Refining a nanobody against a bacterial SCP2 domain

The site on this bacterial SCP2 domain-containing protein poses a mixed chemical problem. Its largely helical surface presents greasy methionine, phenylalanine and isoleucine side chains among polar groups and loop backbone. A binder has to cover the greasy parts while replacing the hydrogen bonds that any buried polar atoms had made with water. All structures and binding effects described here were computed, and none was measured.

Target sequence: MAVQFLSDEFMTQATAQLNNSDAFKTAISGLTLDVQFIVTDVPDGDTINYALTIADGNAEMSLTTLPDFDASITSAYETATSISRGELNTQMAFMTGKIKIGGNPSKLIMHQNVFVEFANALKTMDVEYAA

Starting nanobody: QVQLVESGGGVVQTGDSLMLSCTVSGHISNIIMMGWFRQTPRKQREFVAAIITLNDRTIYGNSVKGRFTVSRDNAKNMVYLRMNSLKPEDTAVYFCAVFKLGDDPLSWLFLVDYWGQGTQVTVSS

Structure prediction before any mutation:
């Protein structure tokens, strides 16, 4: 059953997929990491804020604005959907300024294996996008 | 294949400046970022600085921001790290690093493809 991209249901399913991925669970062992995602220019007007919180061998994705975070990743909704669909290369999006990084960039750079397995765990989700 | 050779390391005093250089050679056409990492005994390698080849935008680790400057010379295929206001905690082996564009659309932004051999920087109190 398809879930709407970045909905409450999306966060619930994403959380389950992350915690059920052996490779992802291995990658986050012993790690505490909080990442704020900020998605602008959403078709219905405003901004979607969601977070990936990692601690004690578990991860959670939730629609929230963290009071404190290690790093932030900002993109427009169109950029986020294009990346999620595999239509836009993530490295190219960063190089051309479509993805912006805030906070401590070392936290993203030093934990590359976490984000590789994050993407792998979420690939199998059946996702619906706003028209 | 890419070859990285660092130079410019040495022993300096607290408060001194030092410039590291890295010569980049080989197949360089798909390099998207060049940068510097450092490592002390008993610690994981730490990100120091990087420069994006497309537009020379720079990224710094928080411990060096405002003190270190990364730059490059495109004509000479060199990347530099100018280190100002050096502290004893900057003592480390400094590694040049190169990031290439990956084949997978979901390749992580910061996968290091090639490392240099490292150059020692020692900052005396």

Residues are numbered sequentially along each chain, without an antibody numbering scheme. The starting nanobody met the target through its framework and all three binding loops, chiefly CDR3. Each step was built on, and compared with, the best design so far, called the incumbent.

Step 1. The swap F110W enlarged a CDR3 phenylalanine that rested against the target's Phe94, Ile101, Leu108 and Ile109. Predicted affinity fell, and the starting design stayed. Trp110 made a backbone hydrogen bond to target Gln112 but gave up the old packing, suggesting that its larger ring did not fit that hydrophobic cluster.

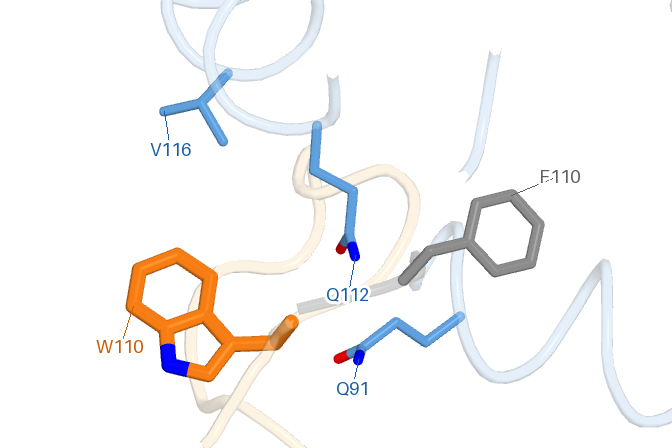
F110W near target Gln91, Gln112 and Val116, with the old binder laid onto the new pose, the old side chain gray, the new one orange and target residues blue. These views use one predicted model apiece and draw its polar contacts as dashes; the description keeps to bonds found in a majority of the models.

Step 2. In CDR2, I52T replaced an isoleucine that touched target Phe94. Predicted binding was essentially unchanged, so the swap was not kept. Thr52 reached both Phe94 and Met95, and this position apparently tolerated a smaller, more polar branched residue.

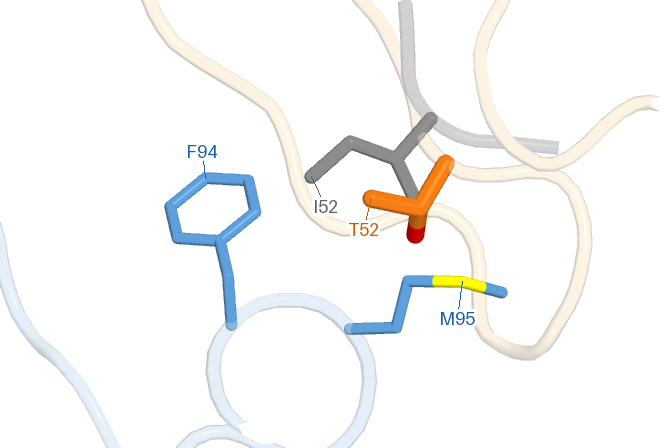
I52T beside target Phe94 and Met95.

Step 3. L106F put an aromatic ring in place of a CDR3 leucine lying against target Lys123. This design was predicted to bind better and became the incumbent. Phe106 settled on the target's Ser84 and Gly86, while binder Trp108 gained a backbone hydrogen bond to target Gln91 and binder Leu111 lost its bond to Gln112. Glycine leaves the backbone exposed, which probably suited a flat ring.

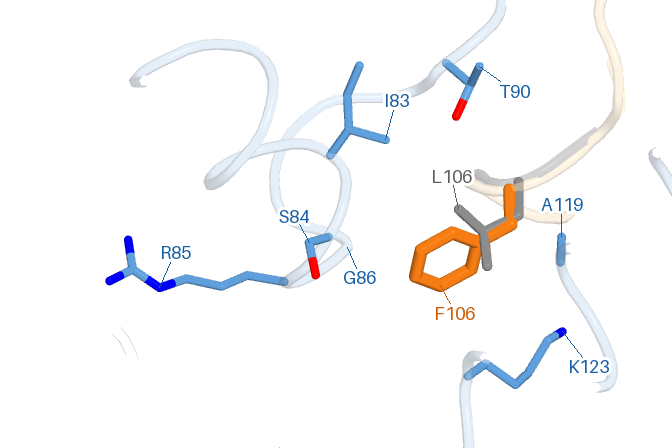
L106F with target Ser84, Gly86 and Lys123.

Step 4. L101F and L109I were made together in CDR3, where Leu101 had touched the target's Gln91 and Met92, and Leu109 its Thr90 and Phe94. Predicted affinity rose, and both swaps were carried forward. Phe101 lay on Met92 and Met95, while Ile109 kept Phe94 and added a backbone hydrogen bond to Gln91. Aromatic rings pair well with methionine, but either swap could have supplied the gain.

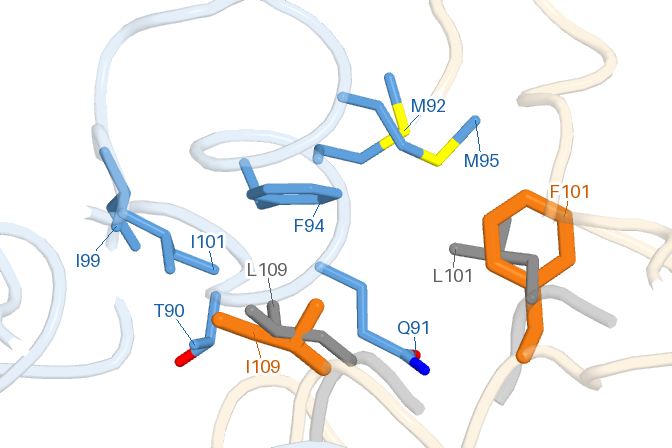
L101F and L109I among target Thr90, Gln91, Met92, Phe94 and Met95.

Step 5. S107A and I109P altered a CDR3 serine that only grazed target Thr90 and Gln91, and the isoleucine that bonded to Gln91 and touched Phe94. The pair was predicted to bind worse and was dropped. Both new residues packed against Gln91, but the backbone bonds to it from binder positions 108 and 109 disappeared. Proline lacks a backbone NH, a plausible cause, although its effect was not isolated.

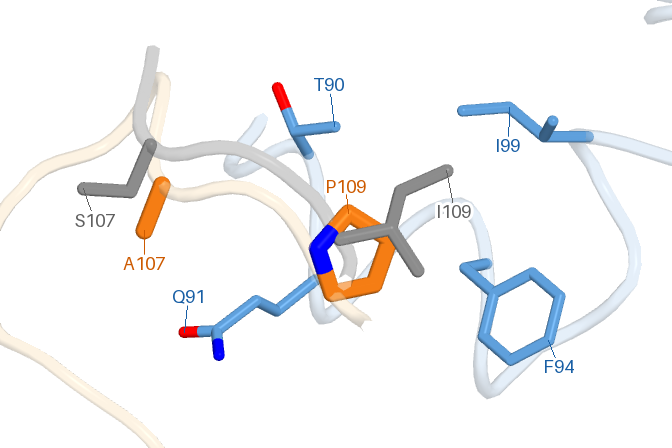
S107A and I109P near target Thr90, Gln91 and Phe94.

Step 6. V112L lengthened a CDR3 valine whose backbone was hydrogen-bonded to target Gln112. Predicted affinity fell steeply, and the incumbent stood. No reliable binding pose emerged, so contacts could not explain the loss. Valine may have helped to shape the end of the loop.

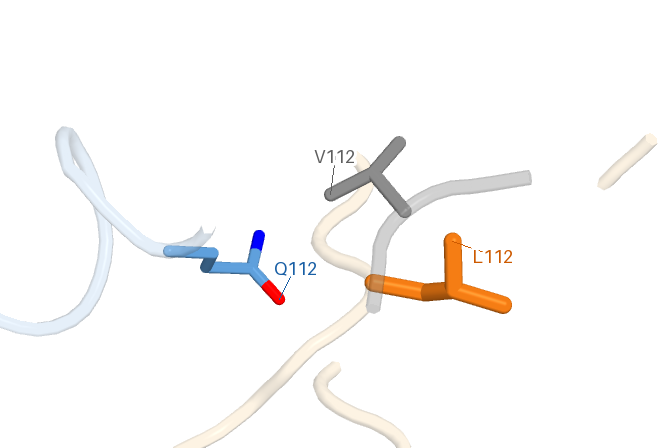
V112L with target Gln112.

Step 7. P105N replaced a CDR3 proline that held target Thr90 through backbone hydrogen bonds. The new design was predicted to bind better and took over as incumbent. Asn105 preserved those bonds, packed along the target's Gly86, Leu88 and Asn89, and hydrogen-bonded to Asn89 and the Gly86 backbone. Its amide, both donor and acceptor, seemed well matched to this polar loop.

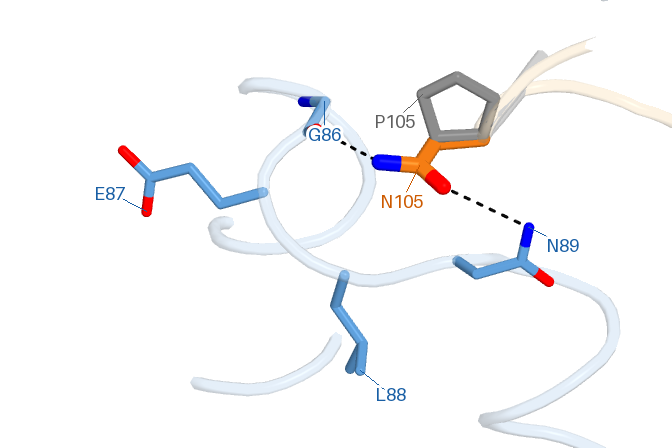
P105N beside target Gly86, Glu87, Leu88 and Asn89.

Step 8. F106A removed the CDR3 ring, which by now contacted target Gly86 and Lys123. The model predicted far worse binding, and Phe106 was retained. Alanine merely brushed the target's Val116, Asn120 and Lys123, and a salt bridge from binder Asp104 to Lys123 was lost. A methyl group was probably too small to seat this part of the loop.

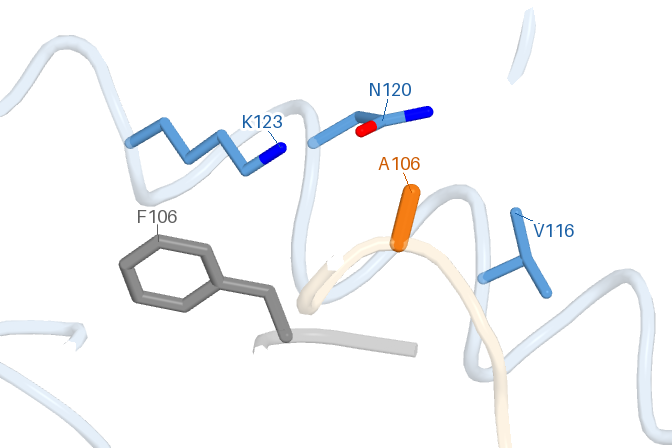
F106A near target Val116, Asn120 and Lys123, with the old binder laid onto the new pose.

Step 9. N105D put a carboxylate in place of the CDR3 amide that bonded to target Gly86 and Asn89. Predicted affinity dropped sharply, leaving the incumbent in place. Asp105 still held Asn89 and Thr90 but lost Gly86 and Leu88. A charged aspartate side chain cannot donate a hydrogen bond to a backbone carbonyl, and nearby target Glu87 may also have repelled it.

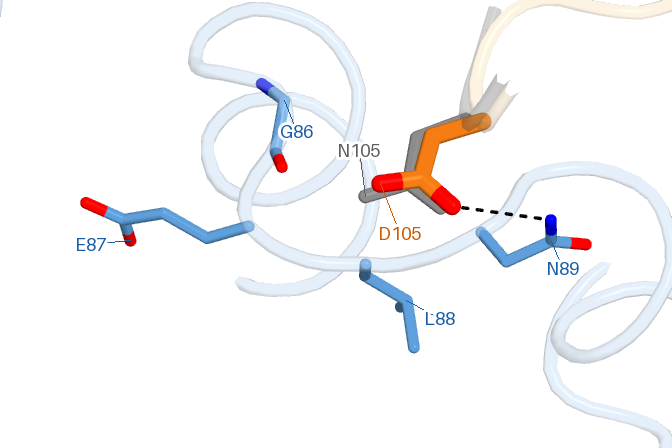
N105D with target Gly86, Glu87, Leu88 and Asn89.

Step 10. K100P and N105P placed prolines in CDR3, where Lys100 had made a backbone bond to target Gln91 and Asn105 had engaged the stretch from Gly86 to Thr90. The result was predicted to bind much worse and was discarded. Pro100 kept its bond, but Pro105 held only Thr90. Undoing step 7 probably explained part of the loss, with the share of K100P unknown.

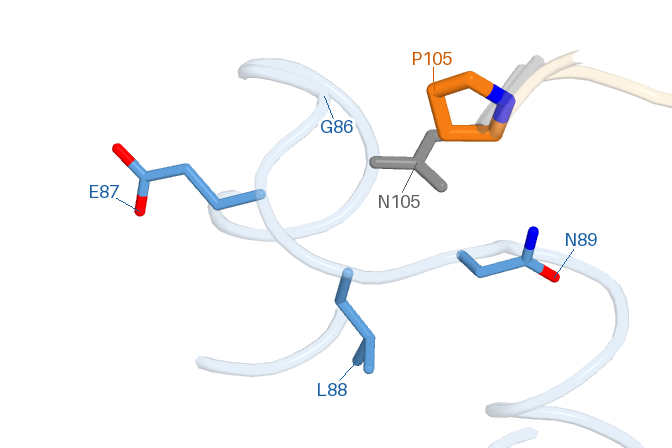
N105P, one swap of the pair, beside target Gly86, Leu88 and Asn89.

Step 11. F99W and F106Y enlarged two CDR3 rings, the first resting on target Ile109 and the second on Gly86 and Lys123. A large fall in predicted affinity ruled the pair out. Tyr106 added hydrogen bonds to the backbone of target Ser84 and Gly86, yet Trp99 scarcely reached its partner and binder Ile109 lost its bond to Gln91. The extra bulk may have displaced the loop, though neither swap was tested alone.

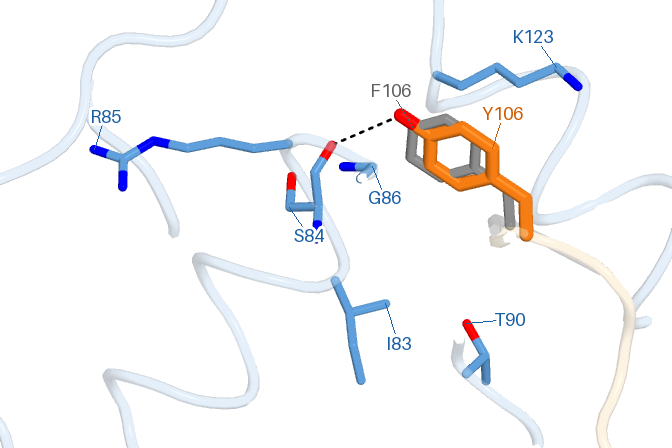
F106Y with target Ser84, Gly86 and Lys123.

Step 12. F101Y and L111V changed the CDR3 ring on target Met95 and a leucine in only glancing contact with Gln91, Gln112 and Val116. Binding was predicted to weaken, and neither swap was kept. Tyr101 touched Met92 and Met95, and Val111 touched Gln112. However, binder Trp108 lost its packing on target Ile73 and Leu108, which may have outweighed these additions.

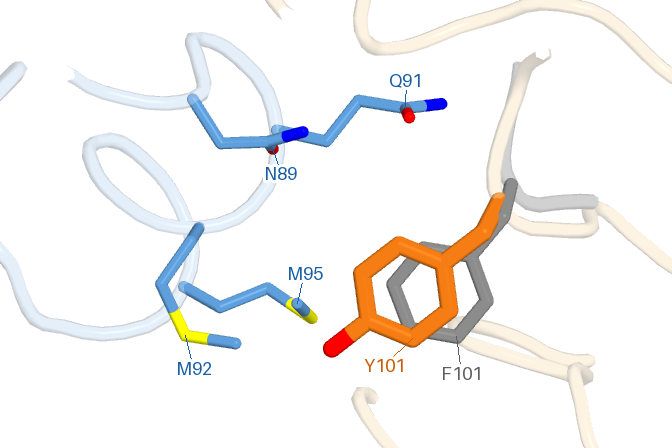
F101Y near target Gln91, Met92 and Met95.

Step 13. K100A and N105P revisited the CDR3 lysine bonded to target Gln91 and the asparagine on the Gly86 loop. Predicted affinity was far below the incumbent's, so the pair was set aside. Ala100 preserved the backbone bond, while Pro105 again held only Thr90. The resemblance to step 10 pointed toward the missing asparagine, but both designs also lacked the lysine.

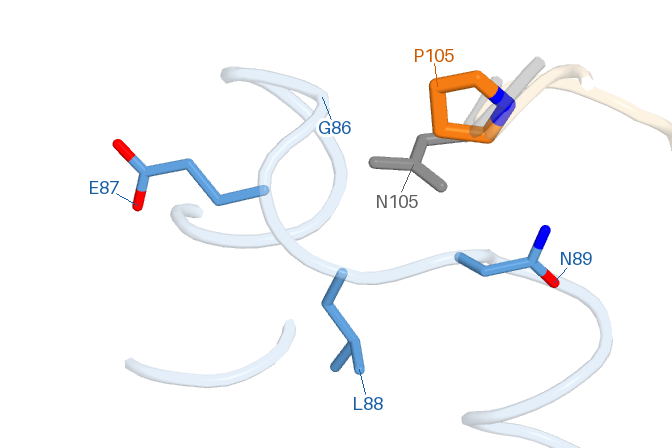
N105P, made alongside K100A, with target Gly86, Leu88 and Asn89.

Step 14. R57Q and D104Y removed two charges: CDR2 Arg57, which bonded to the backbone of target Phe94 and Met95, and CDR3 Asp104, which paired with Lys123. The design was predicted to bind far worse and was not adopted. It could not be placed on the target with confidence. Losing either polar anchor might have been responsible.

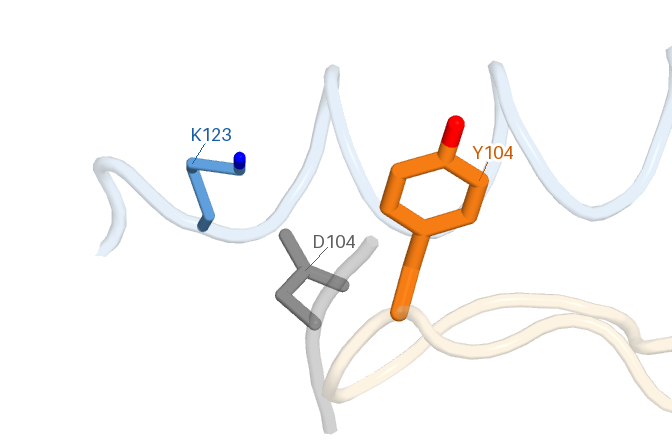
D104Y with target Lys123.

Step 15. G102A added a methyl group to a CDR3 glycine whose backbone bonded to target Gln91. Predicted affinity declined, and glycine stayed. The bond survived, although binder Asn105 lost its packing on target Leu88. These modest shifts offered no clear explanation; the loop may have favored a backbone geometry easier for glycine.

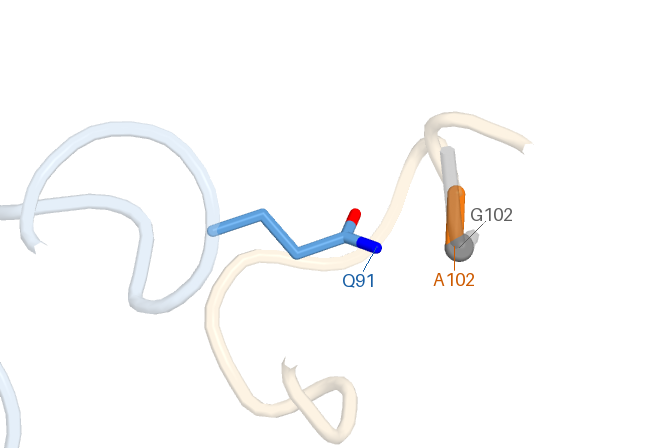
G102A beside target Gln91.

Step 16. I109F introduced a ring where the CDR3 isoleucine packed on target Phe94 and Ile99 and made a backbone bond to Gln91. Much weaker binding was predicted, and the incumbent remained. Phe109 reached further, adding target Thr90 and Ile101, but the Gln91 bond vanished and binder Asn105 lost its packing on Gly86. The ring probably found room at the expense of the loop's fit.

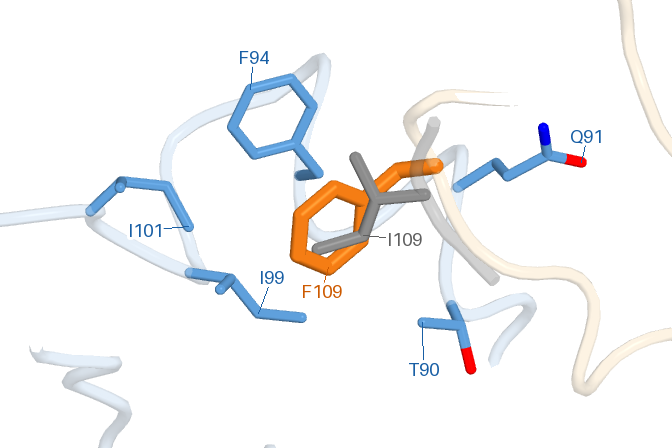
I109F among target Thr90, Gln91, Phe94, Ile99 and Ile101.

Step 17. F101L and N105P restored two starting CDR3 residues, replacing the ring on target Met95 and the amide bonded to Gly86 and Asn89. Predicted affinity fell a long way, and the reversions were rejected. Leu101 returned to Gln91 and Met92, while Pro105 touched Gly86 and held Thr90 without side-chain hydrogen bonds. This agreed with step 7 but did not isolate the value of Phe101.

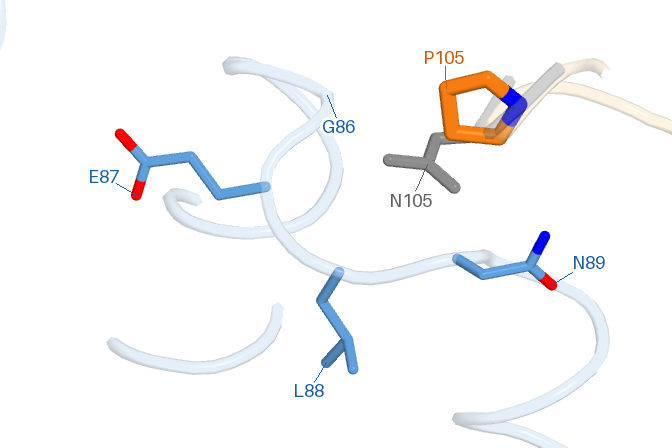
N105P, made alongside F101L, near target Gly86, Leu88 and Asn89.

The best design was the incumbent from step 7, carrying L101F, P105N, L106F and L109I. It was predicted to bind far better than the start, and its interface was modelled with confidence.

Final nanobody: QVQLVESGGGVVQTGDSLMLSCTVSGHISNIIMMGWFRQTPRKQREFVAAIITLNDRTIYGNSVKGRFTVSRDNAKNMVYLRMNSLKPEDTAVYFCAVFKFGDDNFSWIFLVDYWGQGTQVTVSS

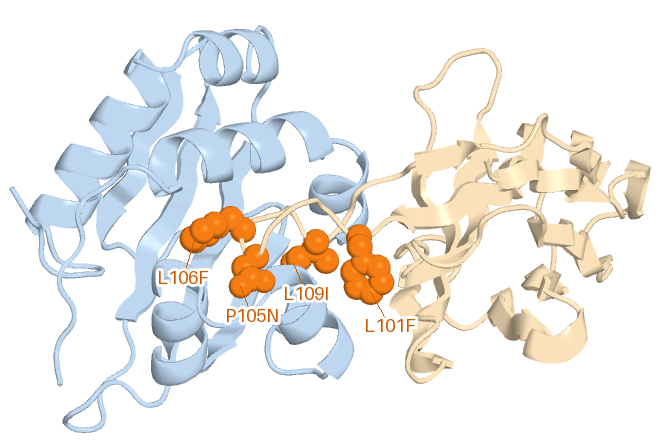
The final complex, with the target pale blue, the binder pale orange and side chains that differ from the start as orange spheres.

For this target, the predictions favor a closely fitted CDR3 that combines hydrophobic packing with well-placed hydrogen bonds. The clearest preferences in the binder are asparagine at 105, bonding to target Gly86 and Asn89, phenylalanine at 106 over Gly86, and phenylalanine at 110 against the cluster around Phe94. Binder Phe101 and Ile109 are favored as a pair, covering target Met95 and Phe94, and Gly102 and Val112 are best left alone.

Around these, the modelled interface rests on binder Trp108 against target Leu108 and Phe115, framework Phe37 and Phe47 against target Ile109, and CDR3 backbone bonds to Thr90 and Gln91. Binder Arg57 and Asp104 supply polar anchors, though they were tested only together. The predictions argue against proline or aspartate at binder position 105, alanine at 106, and larger side chains at 102, 109, 110 or 112. Added contacts helped little in the models when they came at the cost of the loop's existing fit.